Side-chain changes in a minibinder against an alpha/beta fold hydrolase

The starting design was a 71-residue minibinder, modelled with two helices and a strand lying against an alpha/beta fold hydrolase from Alphaproteobacteria.

Target sequence: MGLTAEGTSKFIQAGKHRLHYHEAGEGPALLMIHGGGPGAGGWSNYRRNIDAFAKHFRVIIPDLPGFSQSDKPVIDGSIYKYYADSMRDLLDVLGVDKAHIIGNSLGGATTLKLALDTPERADRLVLMGPGGGLQIYTPRPS

Starting binder sequence: MDFTDEEIEAFIAEMDVPSDTEEGRIQRKVLRAFAKTKGAVVIDFDEKRRIKRVIIFDENGNERELELKDD

Computed backbone of the complex, before any changes:
Amino acid sequence: MGLTAEGTSKFIQAGKHRLHYHEAGEGPALLMIHGGGPGAGGWSNYRRNIDAFAKHFRVIIPDLPGFSQSDKPVIDGSIYKYYADSMRDLLDVLGVDKAHIIGNSLGGATTLKLALDTPERADRLVLMGPGGGLQIYTPRPS
Amino acid sequence: MDFTDEEIEAFIAEMDVPSDTEEGRIQRKVLRAFAKTKGAVVIDFDEKRRIKRVIIFDENGNERELELKDD
Repeated sequence: MGLTAEGTSKFIQAGKHRLHYHEAGEGPALLMIHGGGPGAGGWSNYRRNIDAFAKHFRVIIPDLPGFSQSDKPVIDGSIYKYYADSMRDLLDVLGVDKAHIIGNSLGGATTLKLALDTPERADRLVLMGPGGGLQIYTPRPS
Repeated sequence: MDFTDEEIEAFIAEMDVPSDTEEGRIQRKVLRAFAKTKGAVVIDFDEKRRIKRVIIFDENGNERELELKDD
């Protein structure tokens, strides 16, 4: 399976932001949230994982506000709340009630905030700290 | 990347978890574990959407369960 950035790329208005995301596969929803740093985005973080996960999940890989092809707002207040609210809005507009969520570094913190604020939207969480990579750990929904 | 104790506490404060509840205490413990880990943290929830179980994987894939009970 050779999913591409172009072949999976989508845009959607999620609350106050126009967000870019990649979507592939069918099944239970899996939201994969990228980490920070220069040039960071959903594809750069998860391009090596999308093929495997898309065999079992509806994979959703967004670019957070301020990153890659998503809107670049001025963020005021708590960044983790801001990102978590944006991801909740994305799930809402995509019609996803509940998702397994994988988050890398900044995306892990975002995942935690989302799950703590709106626990009904989260199934299993996998949070990678600094230096962790999906090739070391690939969770299954069971 | 290793965070200082001050950086970890600032992170936890920004998450704005409940201050005087058992659930808040557990949430802080999980946030601290996440901030310190170089591997992964897997979190399961119970039917009331409270943290039920937390498994920490180190960078070599060895796992341990985080003790949620307080002394």

On the binder's first helix, F11, E14 and M15 gathered around target Y80. On the second, Q27, L31 and F34 followed a largely nonpolar target helix bearing G108, A109, L112 and L116. Binder G39, V41 and I43 paired backbone to backbone with target G129, L127 and L125, while binder D44 formed a salt bridge with target R124. All structures and binding outcomes here came from computation, and none was measured. Each step was compared with the parent sequence, the best design up to that point.

1. In predicted binding, the F34N variant was impaired. In the second helix, F34 had rested against target G108, A109, L112, L127 and G129, whereas asparagine reached only L127. Binder E14 also lost its packing against target S78. The small polar amide apparently could not cover the nonpolar surface that the ring had filled.

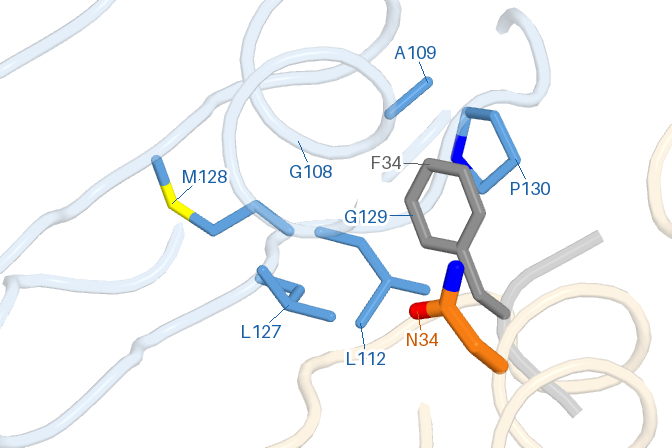
F34N beside target G108, A109, L112, L127 and G129, with the old side chain gray, the new one orange and target residues blue. These views use one predicted model apiece and draw its polar contacts as dashes; the text goes by what most predictions agree on, which may be fewer bonds.

2. F11W+E14P+M15L greatly weakened predicted binding. These first-helix positions had contacted target S78, I79, Y80, A109, L112 and K113, but the variant could not be placed reliably. Proline can disrupt a helix and tryptophan needs extra room, although no single change could be blamed.

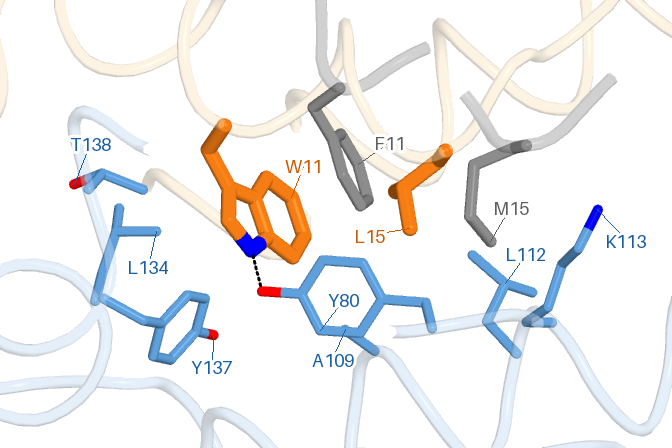
F11W and M15L with target Y80, A109, L112 and K113.

3. The computed effect of E59D was neutral for binding. Neither acid held a steady contact with the target from this loop position, so shortening the side chain presumably cost nothing. The parent sequence was retained.

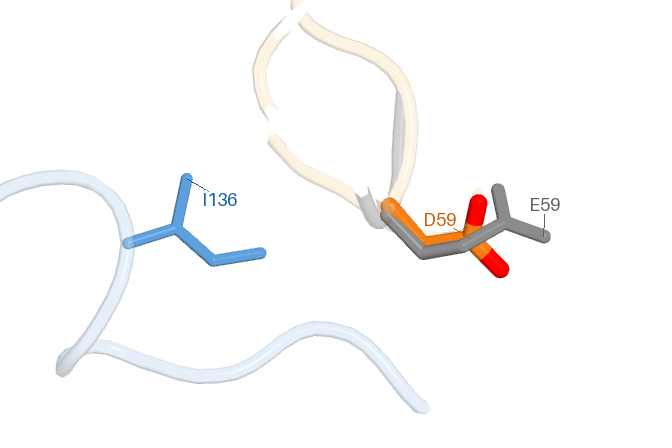
E59D with target I136.

4. The F11M+M15E+R49E variant was predicted to engage the target far less strongly than the parent sequence did. Loop residue R49 had hydrogen-bonded to the backbone of target P119 and A122, close to the like charge of target K98. Reversing its charge might have eased repulsion, but the other changes removed a ring and added an acid where the first helix met target Y80. With no dependable bound arrangement, these effects could not be separated.

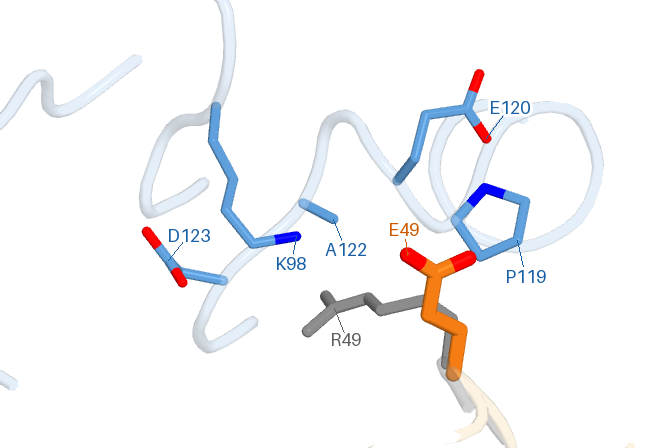
R49E with target K98, P119, E120, A122 and D123.

5. E59R probably made no difference to binding, according to the prediction. Arginine, like glutamate, found no lasting partner on the target, suggesting that charge mattered little at this point in the loop. The change was not kept.

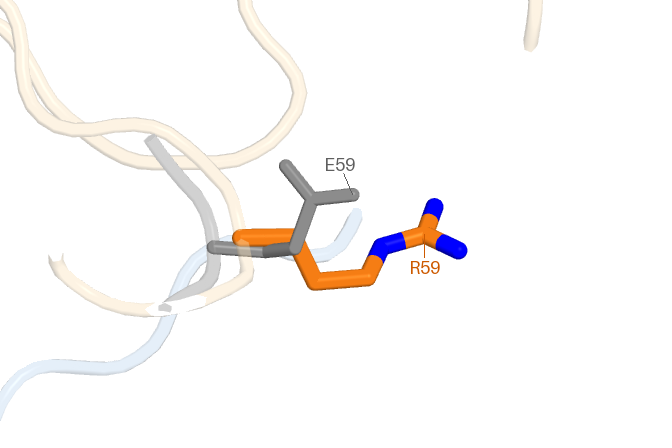
E59R, with no target residue near enough to be drawn.

6. In modelled binding, the M15H variant was impaired. M15 had lain against target Y80, L112 and K113, with its backbone hydrogen-bonded to K113. Histidine kept only the packing against K113, perhaps because its rigid, more polar ring fitted less well. Binder F34 also exchanged target L112 for M128, and binder I43 gained target L127.

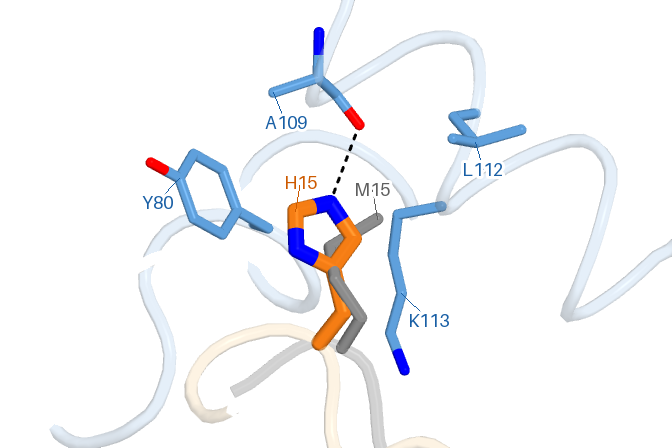
M15H with target Y80, A109, L112 and K113.

7. F45E sharply weakened predicted binding. In the first strand, F45 had covered target L125, and the variant had no reliable placement. A carboxylate was probably a poor partner for that leucine, since burying a charge beside a hydrocarbon is costly.

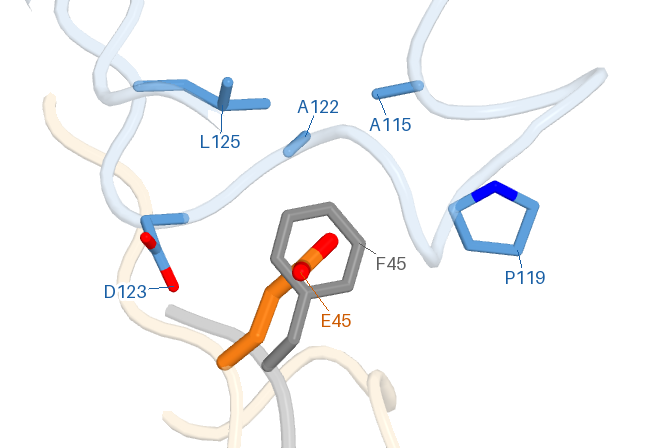
F45E with target A115, P119, D123 and L125.

8. The computed effect of L31R was strongly unfavorable for binding. Leucine had sat against target L112 from the second helix, but arginine only grazed it and the binder shifted. Binder F34 lost L112 as well, and the M15 backbone lost its hydrogen bond to target K113. New packing against target L127 and M128 apparently did not offset a charge in this nonpolar patch.

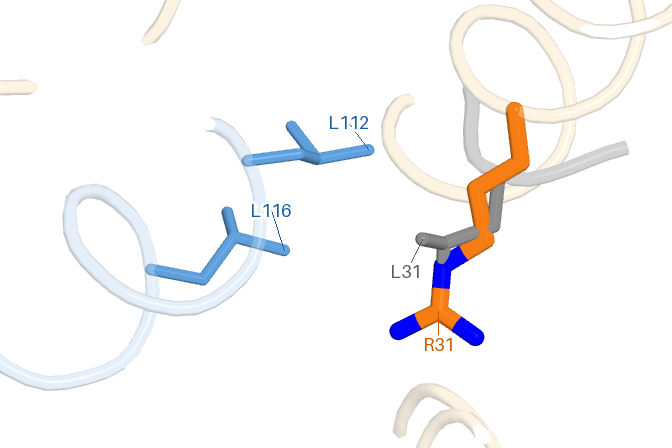
L31R with target L112 and L116.

9. The D16W+F34Y+I43V variant was expected to engage the target less strongly than the parent sequence did. Loop residue D16 had brushed target K113, whereas tryptophan found no steady contact. Y34 kept the ring's packing and added hydrogen bonds to the backbone of target S105, A109 and M128, while V43 preserved pairing and packing with target L125. These contacts did not explain the decline, and the starting design remained the parent sequence.

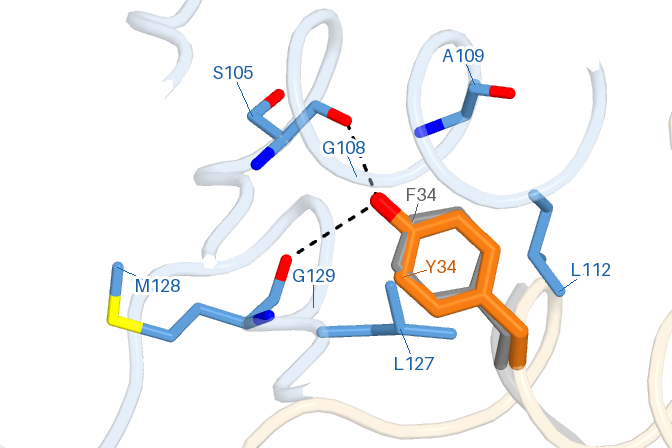
F34Y with target S105, A109, L112, L127 and M128.

10. E23R+Q27F+F34Y probably improved binding, as modelled. All three changes lay in the second helix. E23 had lacked a steady contact, but arginine lay against target L116 and hydrogen-bonded to the backbone of target A115 and L116. F27 extended the glutamine's contact with L116 to target L112 and A115, and Y34 bonded to the backbone of target S105 and M128. Broader nonpolar cover and new hydrogen bonds plausibly both helped, although no change was isolated. All three were carried forward.

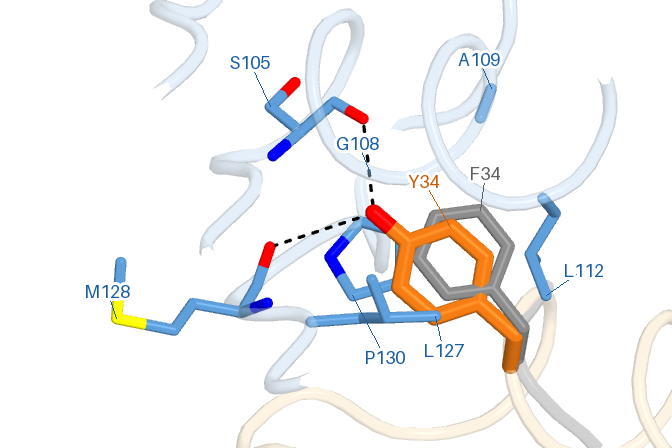
F34Y with target S105, G108, L112, M128 and P130.

11. In predicted binding, the L31M variant was improved. Methionine met target L112 as leucine had, while binder V17 gained packing against target L116 and binder V41 against target L127. A flexible chain that, unlike arginine, stayed nonpolar may have let the surrounding surfaces settle together. M31 entered the parent sequence.

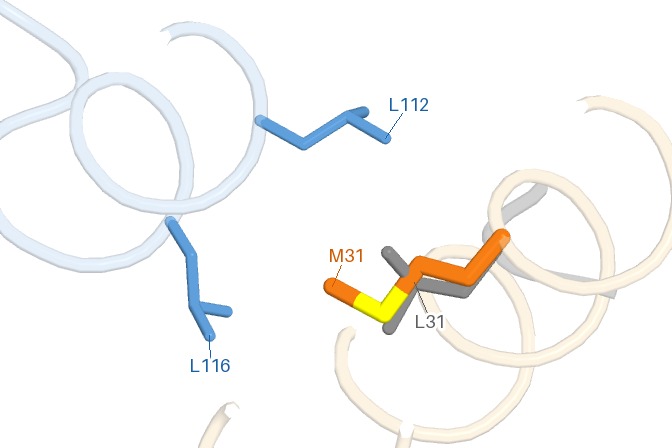
L31M with target L112 and L116.

12. M15H weakened the computed binding of this new parent sequence. Histidine now retained the contacts with target Y80, L112 and K113 and added a hydrogen bond to the backbone of target A109. However, neighboring binder E14 lost its bond to the backbone of target I79, suggesting that the ring disturbed the seating of the first helix.

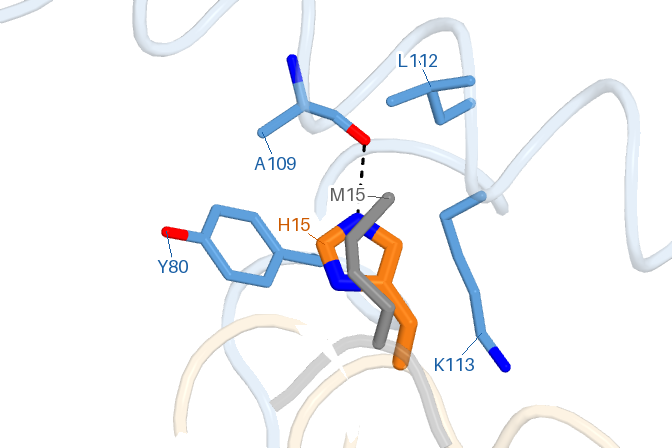
M15H with target Y80, A109, L112 and K113.

13. The predicted effect of E14D+F27L was strongly unfavorable for binding. In the first helix, aspartate kept the contacts with target S78 and Y80 but no longer bonded to the backbone of target I79. In the second, leucine kept target L116 but lost A115, and binder V17 also parted from L116. Both replacements were shorter, so lost reach was a plausible cause at either site.

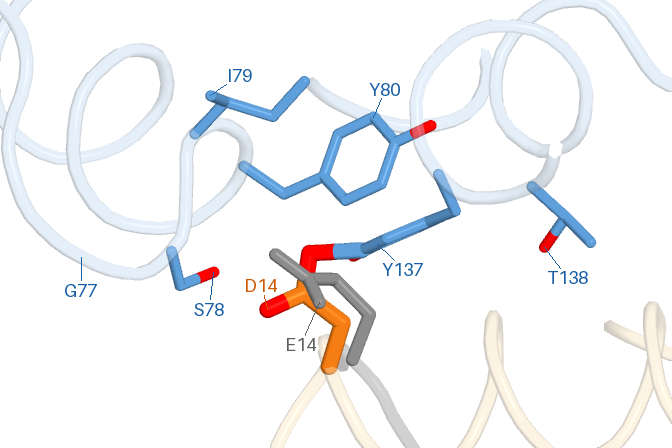
E14D with target S78, I79 and Y80.

14. The M15L variant was modelled as engaging the target far less strongly than the parent sequence did. Leucine kept the same partners, target Y80, L112 and K113, but binder F11 lost Y80 and binder E14 lost its bond to target I79. The branched side chain may have displaced its helix neighbors, which suggested that shape mattered here as well as nonpolar character.

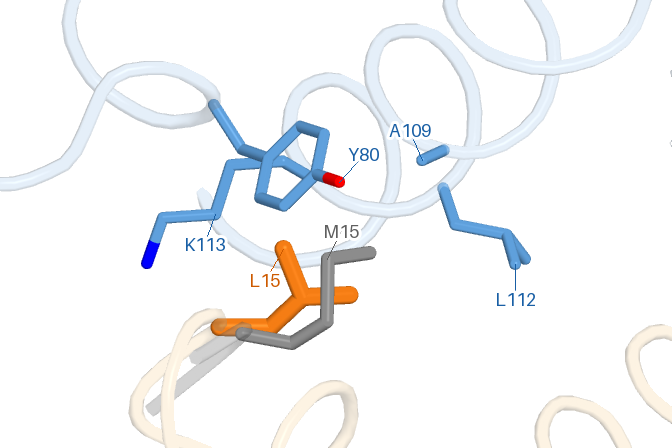
M15L with target Y80, A109, L112 and K113.

15. F11L+V42I probably impaired binding, and by a large predicted margin. F11 had spanned target Y80 and A109, whereas leucine reached only Y80. In the first strand, I42 met target R124 and V126 just as valine had. Binder Y34 also lost target L112 and P130. Removal of the ring at position 11 seemed the likelier cause, though it was not tested alone.

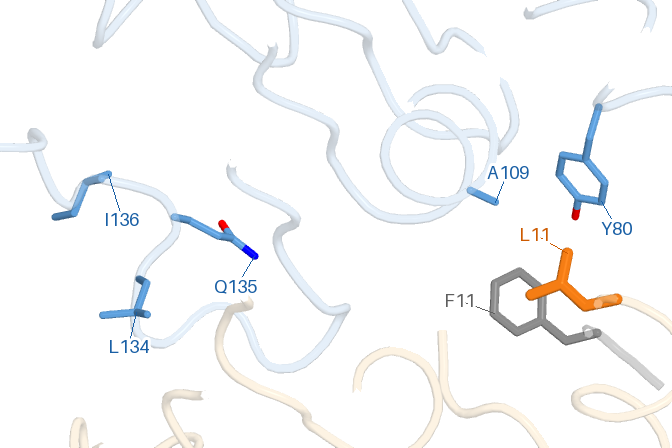
F11L with target Y80, A109 and L134.

16. In computed binding, the A35M+I43V variant was improved. In the second helix, A35 had skimmed target P130 and L134, and methionine only skimmed P130. V43 kept the strand contacts with target L125. Elsewhere, binder Y34 gained a bond to the backbone of target A109 and binder F45 reached target D123, while binder E14 lost bonds to target S78 and I79 and binder V17 left target L116. This mixed exchange did not clearly explain the gain. Both changes were carried forward.

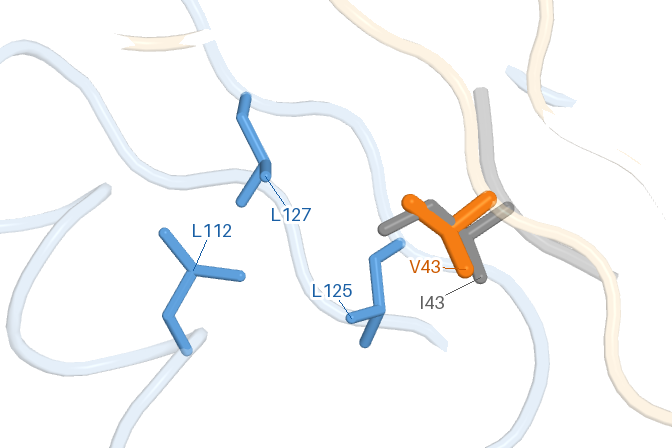
I43V with target L112, L125 and L127.

17. R49F had no appreciable effect on predicted binding. Phenylalanine preserved this loop's packing against target P119 and E120 and removed the positive charge near target K98. That repulsion therefore seemed minor, or its relief was offset, and R49 was retained.

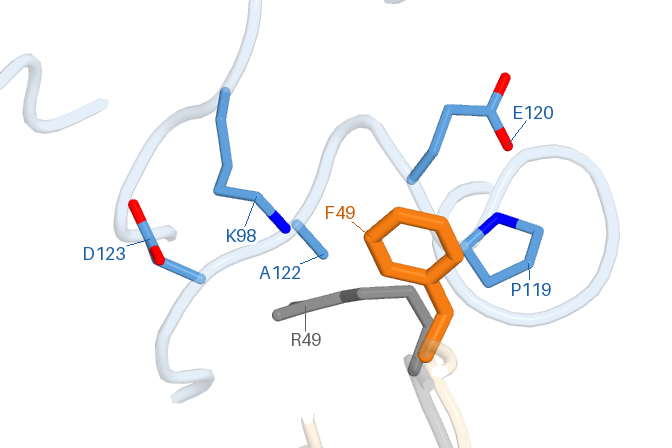
R49F with target K98, P119 and E120.

18. The modelled effect of M15H+I26R+A40P was neutral for binding. H15 kept the methionine's partners and added packing and a hydrogen bond at target A109. Second-helix position 26 had no steady contact before or after. In the first strand, proline traded the alanine's glancing contacts with target L127 and M128 for packing against target Y137, but binder G39 lost its pairing with target G129. Gains and losses may have cancelled, and none of the changes was kept.

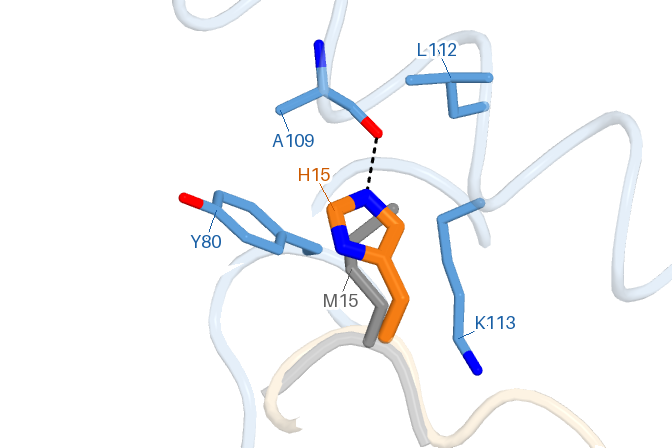
M15H with target Y80, A109, L112 and K113.

19. The E47P variant was predicted to engage the target about as strongly as the parent sequence did. Neither residue made a persistent target contact, and the loop apparently tolerated proline's restricted backbone. The parent sequence was retained.

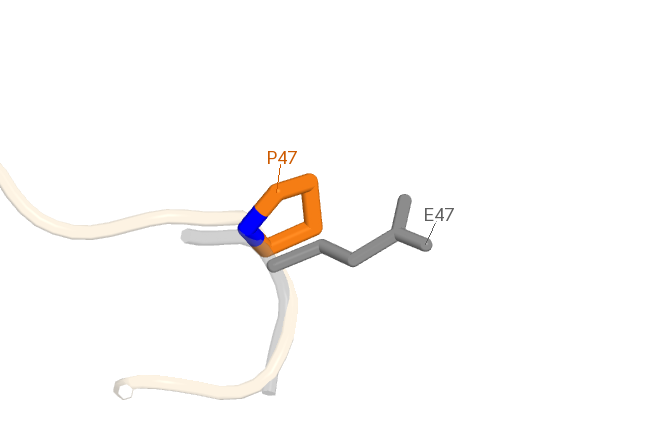
E47P, with no target residue near enough to be drawn.

The best design came from step 16 and carried E23R+Q27F+L31M+F34Y+A35M+I43V. Its predicted binding was far better than that of the starting design, and its interface was modelled with confidence.

Final binder sequence: MDFTDEEIEAFIAEMDVPSDTERGRIFRKVMRAYMKTKGAVVVDFDEKRRIKRVIIFDENGNERELELKDD

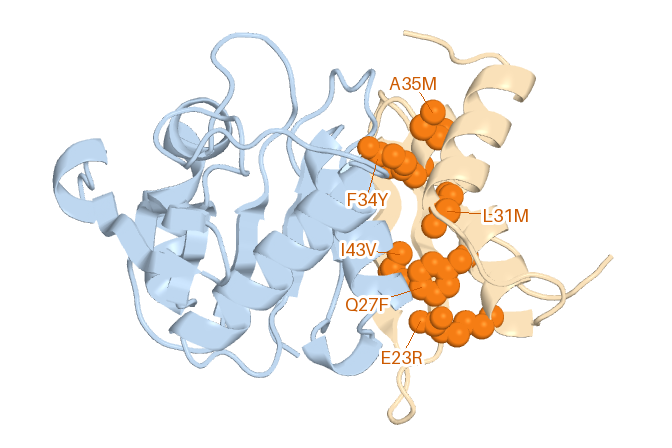
The whole final complex, with the target pale blue, the binder pale orange and side chains that differ from the start shown as orange spheres.

Overall, the predictions favored a binder that covered the target's nonpolar helix face while pairing with its strand. On the binder's first helix, they favored aromatic F11 against target Y80 and A109, and flexible, unbranched M15 against target Y80, L112 and K113. On the second, they favored methionine at 31 against target L112 and an aromatic ring at 34. The preferred combination put tyrosine at 34 and arginine at 23, both bonding to the target backbone, with phenylalanine at 27 over target A115 and L116. M35 and V43 were likewise favored only as a group. Along target L125 to G129, the best model kept backbone pairing through binder positions 39, 41 and 43, supported by nonpolar F45 and the salt bridge from D44 to target R124.

The predictions disfavored arginine at binder position 31, glutamate at 45, asparagine at 34, and leucine or histidine as lone replacements for M15. Combinations that replaced F11 or E14 also fared much worse, while the changes tried at loop positions 47, 49 and 59 made little difference to expected binding.